Binder swaps against a histidine kinase/HSP90-like ATPase domain-containing protein

Target sequence: MREVPSLQIELDGRPGSVRAARVATGGFLRELADRGEGRLSAGTRGDVELVVSELVGNACLHAPGPCRLSVVVTPGVTVDVAVEDTSPQLLRAPPRPGPPGLGLAVVTALGRGLHVLRTSTGKVVATTLPDR

Starting minibinder: MSEKEKLTEEQKKYLINFIKNTGGKDGLTEEDIEQLVKEAKKLKSLEEVGILFFIYYVLSKRN

Predicted structure:
Amino acid sequence: MREVPSLQIELDGRPGSVRAARVATGGFLRELADRGEGRLSAGTRGDVELVVSELVGNACLHAPGPCRLSVVVTPGVTVDVAVEDTSPQLLRAPPRPGPPGLGLAVVTALGRGLHVLRTSTGKVVATTLPDR
Amino acid sequence: MSEKEKLTEEQKKYLINFIKNTGGKDGLTEEDIEQLVKEAKKLKSLEEVGILFFIYYVLSKRN
Repeated sequence: MREVPSLQIELDGRPGSVRAARVATGGFLRELADRGEGRLSAGTRGDVELVVSELVGNACLHAPGPCRLSVVVTPGVTVDVAVEDTSPQLLRAPPRPGPPGLGLAVVTALGRGLHVLRTSTGKVVATTLPDR
Repeated sequence: MSEKEKLTEEQKKYLINFIKNTGGKDGLTEEDIEQLVKEAKKLKSLEEVGILFFIYYVLSKRN
């Protein structure tokens, strides 16, 4: 009964949530690499941390309240990232994209697109990054 | 970029039936199941099935 390497954390959506998400993700990926379970290239690890930061940041900005981050690594194949929040409103382009505000466009370019599913409690925003 | 492999109607029906028949046992609400079925009906390739199952997994782990 082997489970796929995964991280799931609850975030309160307050200032500091993006940093907490990024730190937890970085630690998770480092531990996998240290134990030889899901080695990712340094570029892929950086991309995953960026995607996490942008998705959690989007949730905190546009869906105040708690959110949940999920990261699943399929070693040598993909990294799946999702943020579930409490707003059923589908994604919109940020009103002030600015240089860091291009984040959702960058997430789409790095992954296999953005997938949004309305849920009973809000929505899930998810993407898949290839391990390259 | 061409799609790698198309999803057959039989495969799509199987996926939809799985979500409907198993989702409740995996902790999904009826609304979650309904939304996943809607997304499953839109799938065009086997590649897209992976992300749908990931979202299913995410929803099944809510507790």

All structures and binding outcomes here are computed predictions, not experimental measurements.

1. The first design is E3->F + G50->H, at loop and helix 3 positions that have no lasting contact with the target. Edited this way, the binder is predicted to bind more strongly, and it becomes the reference. F3 finds no steady partner, but H50 rests against target D80 and hydrogen-bonds to it. That bond is the likeliest source of the gain, though the swaps are not tested separately.

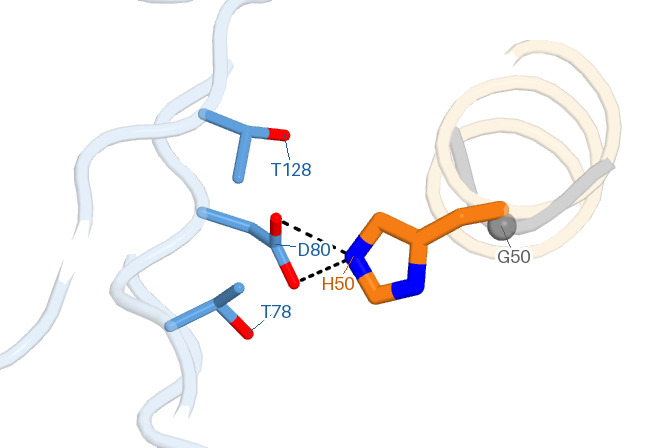
G50->H beside target T78, D80 and T128, with the old side chain gray, the new one orange and target residues blue. Dashes in these pictures mark polar contacts in a single prediction; the description keeps to bonds found in a majority of the models.

2. E47->L changes a helix 3 glutamate that pairs with target R112 in the starting binder but has no steady partner in the reference. Predicted affinity rises, and the swap is kept. L47 lies against target R112, and binder F3 and H50 now reach target T78, while binder I51 loses target A126 and T127. Leucine probably suits the aliphatic stem of the arginine.

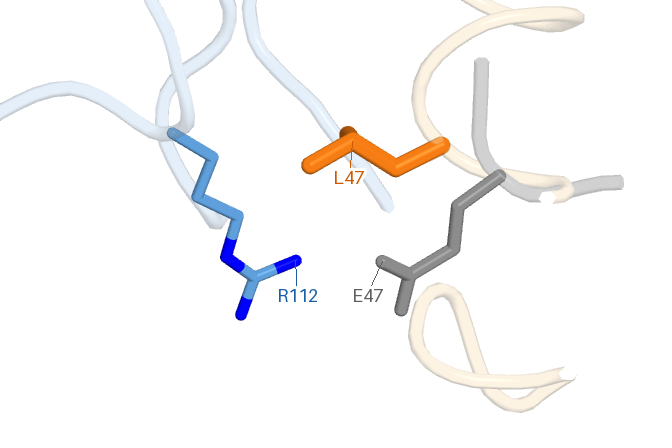
E47->L beside target R112.

3. F54->I replaces the helix 3 ring that covers target strand residues V72, D80, V81, A82 and A126. Modelled binding comes out far weaker than for the reference, so F54 stays. The binder can no longer be placed reliably. A smaller, branched side chain presumably cannot cover this patch as a flat ring does.

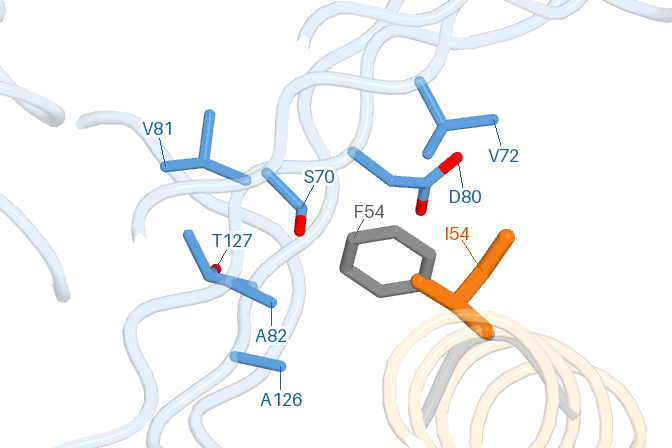
F54->I among target V72, D80, V81, A82 and A126.

4. In S2->N + Y14->E + Q35->N + L43->A, only Q35, on helix 2, starts in contact, against target L117 and R118. The predicted verdict is an improved binder, and all four swaps carry forward. N35 stays on target L117 and hydrogen-bonds to the R118 backbone, while the others remain off the interface. The shorter amide may fit that backbone better, but its contribution is not isolated.

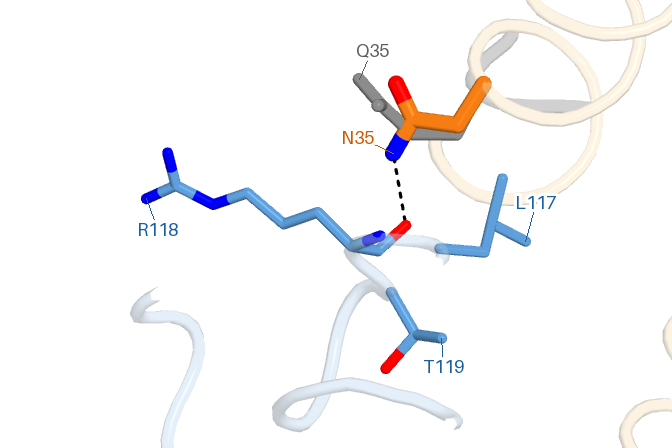
Q35->N beside target L117, R118 and T119.

5. T29->S + L47->E + H50->R alters a loop threonine bonded to target S120, the leucine on target R112 and the histidine on target T78 and D80. So edited, the binder is expected to bind less strongly, and the reference stands. E47 and R50 form salt bridges with target R112 and D80 respectively, and R50 also bonds to target T128. However, S29 only grazes target S120, and binder F3 leaves target T78 and R112. The new charge pairs apparently do not repay the lost packing.

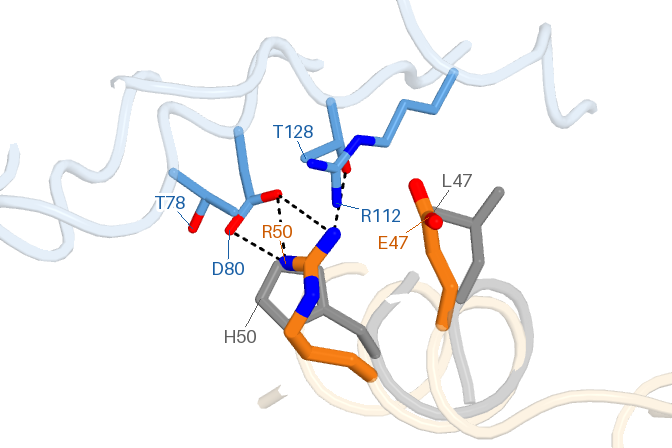
H50->R and L47->E with target T78, D80, R112 and T128.

6. L28->I + S45->T + Y57->W changes two loop residues off the interface and a helix 3 tyrosine that touches target M1 and V72 and bonds to S6. Computed affinity rises, making this the reference. W57 spreads over target S6, Q8 and V72, while I28 and T45 stay out of contact. Binder D32 gains a contact with target T119 and a hydrogen bond to S120, as binder T29 and R62 loosen their hold on that serine. The broader ring plausibly helps, although the loop swaps may also contribute.

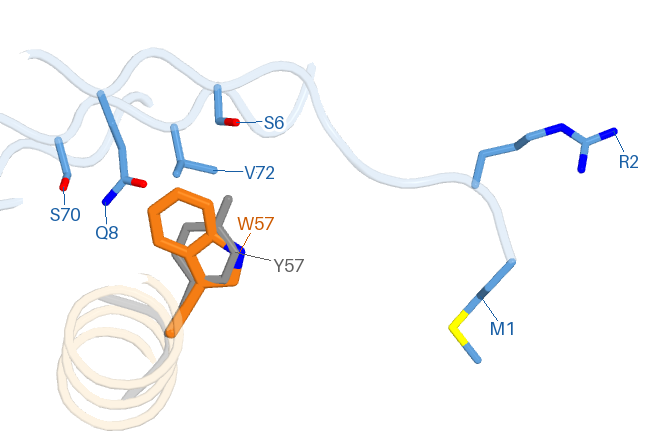
Y57->W beside target S6, Q8 and V72.

7. N35->D + F54->R puts charges in place of the amide bonded to target R118 and the ring over target V72, A82 and A126. Predicted binding comes out far weaker than for the reference, and neither swap is kept. No dependable binding mode emerges. Burying arginine on a largely nonpolar patch is probably costly, and aspartate cannot donate a hydrogen bond as asparagine can.

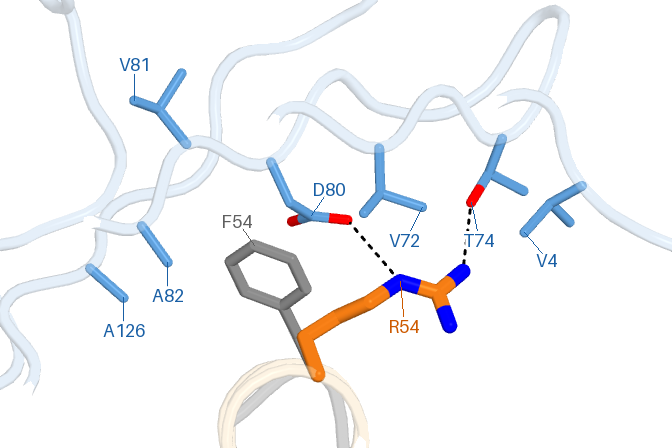
F54->R among target V72, D80, A82 and A126.

8. E31->I + W57->Y + V58->P changes the helix 2 glutamate against target S120, the ring on target S6, Q8 and V72, and a valine whose backbone bonds to target R68. The computed verdict is a severely impaired binder, which is dropped. Its position on the target is uncertain. Tyrosine is tolerated at binder position 57 in earlier designs, so suspicion falls more on proline, which may distort helix 3.

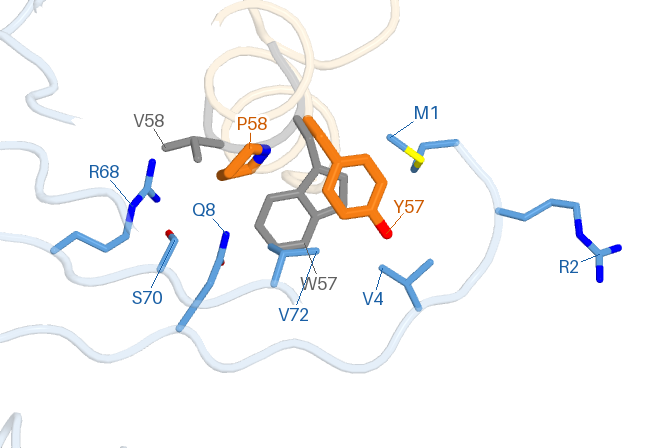
W57->Y and V58->P with target Q8, R68, S70 and V72.

9. D32->L + H50->Y replaces the helix 2 aspartate bonded to target S120 and the histidine that sits on target T78, D80 and T128. With these swaps the binder is predicted to bind far less strongly, leaving the reference unchanged. There is no trustworthy complex to inspect. Leucine cannot reproduce the aspartate's hydrogen bonds, and tyrosine may be too long for the histidine's site.

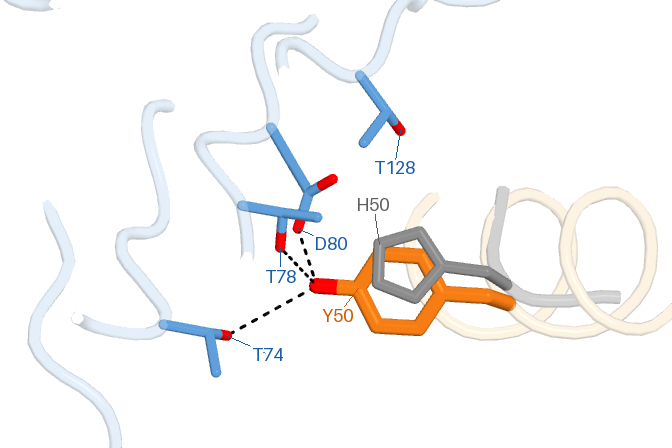
H50->Y beside target T74, T78, D80 and T128.

10. T29->S + E31->K + H50->R + W57->Y changes two residues beside target S120, the histidine bonded to target D80 and the tryptophan over target S6, Q8 and V72. Modelled affinity falls sharply, and the design is set aside. S29 and K31 sit much as their predecessors do. R50 pairs with target D80 and bonds to T74 and T78, while Y57 keeps target S6 and V72 but misses Q8. Losing both the histidine and the larger ring may explain the drop, though no swap is isolated.

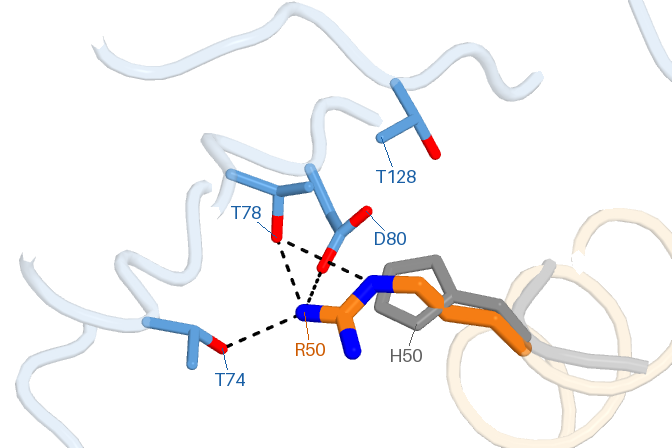
H50->R beside target T74, T78, D80 and T128.

11. Next is D32->Y + I51->N + I55->Y + R62->W. D32 bonds to target S120, and on helix 3, I51 covers target H115, T127 and T128 while I55 covers target L117, V124 and A126. R62, in the binder's tail, pairs with target E84 and bonds to T119 and T121. The verdict is a much poorer predicted binder, and nothing is kept. It has no convincing placement, perhaps because nonpolar packing and polar anchors are disturbed together.

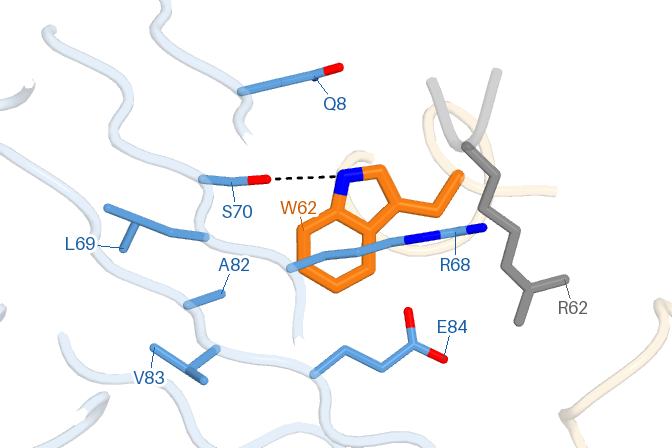
R62->W near target Q8, R68, S70 and E84.

12. E48->S + F54->V + L59->N replaces the ring over target V72, A82 and A126, along with two helix 3 residues in glancing contact, E48 with target H115 and L59 with target E84, L117, T119 and V124. Computed binding comes out far weaker than for the reference, which stays. The new contacts cannot be read reliably. Valine probably underfills the ring's site, as isoleucine seems to, though the other swaps may add to the loss.

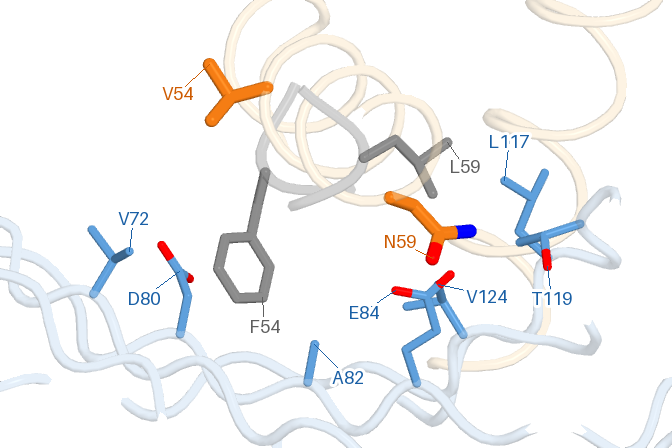
F54->V and L59->N, overlaid on the reference pose, with target V72, D80, A82, E84, L117, T119 and V124.

13. E31->D + F54->I shortens the acid against target S120 and removes the ring spanning target V72, D80, V81, A82 and A126. Changed this way, the binder is expected to bind much less strongly, and it is discarded. I54 reaches only target V72 and D80, and D31 merely brushes target S120. Binder H50 slips off target T78 and T128, although binder L59 gains target T119. Since F54->I alone costs heavily, its smaller footprint is the likely cause.

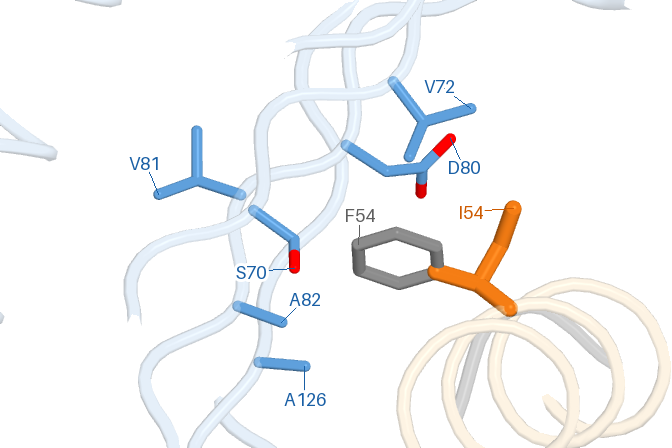
F54->I with target S70, V72, D80, V81, A82 and A126.

14. L36->G + I51->Y + V58->A alters the helix 2 leucine on target L117, the isoleucine on target H115, T127 and T128, and the valine bonded to target R68. Predicted affinity falls steeply, so the reference holds. Y51 keeps the old partners and adds bonds to the target backbone at R112, G113 and T128, and the A58 backbone bonds to target Q8. But G36 has no stable contact, and binder E31, D32 and N35 all lose packing. The bulky tyrosine may shift the binder, or glycine may loosen helix 2.

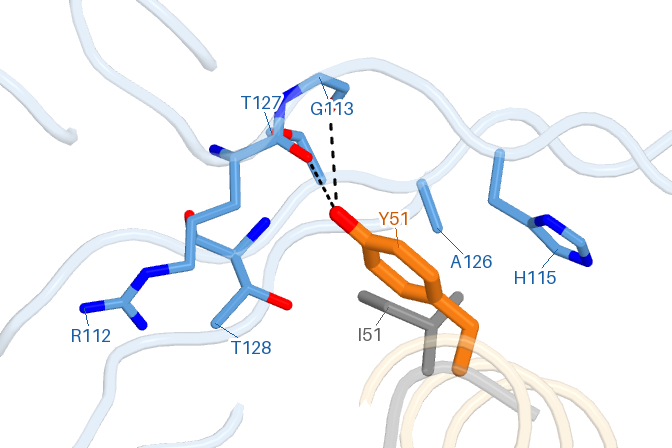
I51->Y among target R112, G113, H115, A126, T127 and T128.

15. H50->D changes only the histidine that lies on target T78 and T128 and bonds to D80. Modelled binding comes out far weaker than for the reference, and H50 is retained. D50 puts its carboxylate close to that of target D80, so repulsion probably compounds the loss of the hydrogen bond and ring packing.

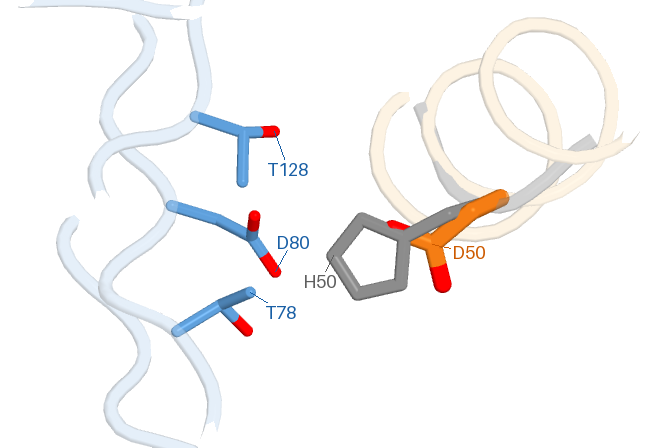
H50->D beside target T78, D80 and T128.

16. L36->I + E39->L + R62->K changes two helix 2 residues on target L117 and the arginine that holds target E84, T119 and T121. The predicted verdict is an impaired binder, which is not adopted. I36 and L39 still meet target L117, but K62 finds no steady partner. Binder H50 gains a bond to target T78 and binder L59 a contact with target T119. The likeliest loss is the guanidinium group, which bridges several partners more readily than lysine's amine.

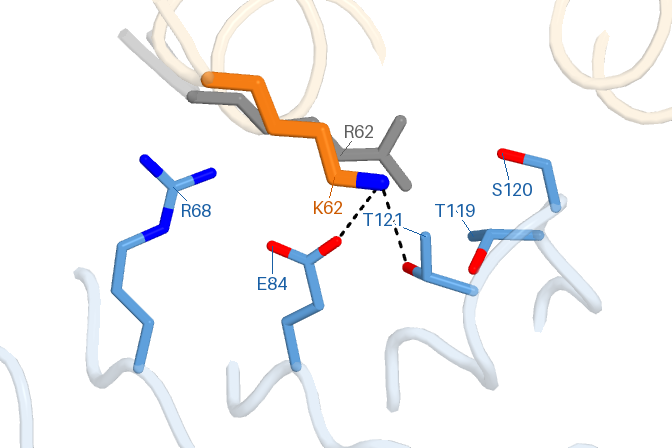
R62->K near target R68, E84, T119, S120 and T121.

17. E31->D + D32->Y + E48->D + K61->G changes the two acids at target S120, a glutamate skimming target H115 and the helix 3 lysine on target Q8. With these swaps the binder is predicted to bind far less strongly, and the reference stands. D31 takes over the bonds to target S120, Y32 rests on target T119, D48 changes little and G61 makes only faint contact. Despite gains at binder H50 and W57, I55 leaves target V124, and R62 loses its bonds to target T119 and T121. The tyrosine may be crowding the arginine off that target loop.

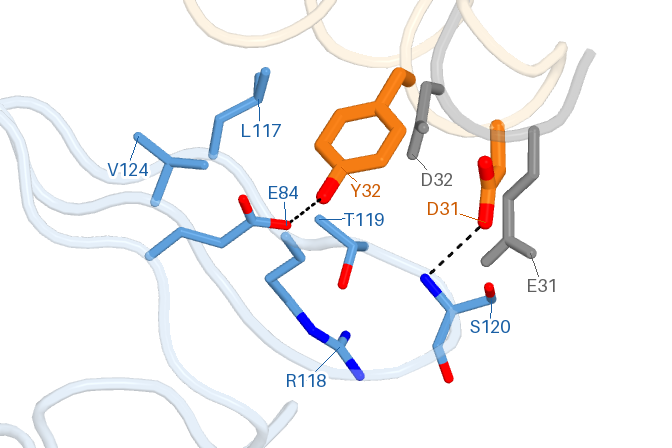
D32->Y and E31->D with target L117, R118, T119 and S120.

The best overall is design 6, predicted to bind far more strongly than the start. It carries S2->N + E3->F + Y14->E + L28->I + Q35->N + L43->A + S45->T + E47->L + G50->H + Y57->W.

Final sequence: MNFKEKLTEEQKKELINFIKNTGGKDGITEEDIENLVKEAKKAKTLLEVHILFFIYWVLSKRN

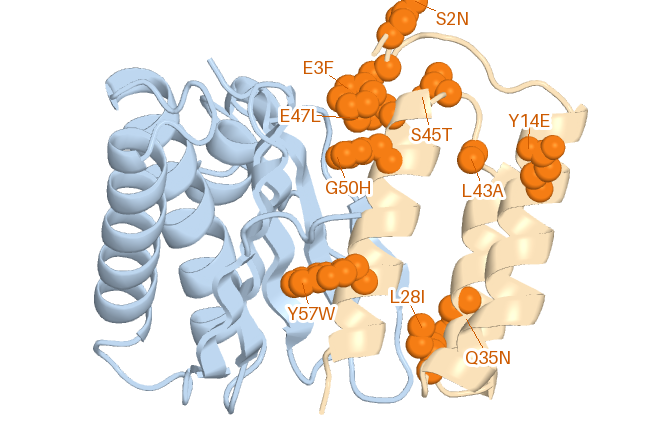
The final complex, with the target pale blue, the binder pale orange and side chains that differ from the start as orange spheres.

The predictions favor a binder that lays a largely nonpolar helix across the target's strands. Single swaps give the firmest evidence: phenylalanine at binder position 54 over target V72, A82 and A126, histidine at 50 facing target D80, and leucine at 47 along target R112. Combined swaps suggest tryptophan at 57 and aliphatic side chains at 36, 51 and 55. Around that core, they favor well-placed polar groups: binder D32 on target S120, binder N35 on the backbone of target R118, and binder R62 between target E84, T119 and T121.

The clearest things to avoid are a smaller, branched residue at binder position 54 and an acid at 50. Less certainly, the predictions disfavor arginine at 50 or 54, lysine at 62, bulky residues at 32, and proline or glycine in the contacting helices. Here, an added salt bridge or hydrogen bond does not ensure better predicted binding when packing is lost elsewhere.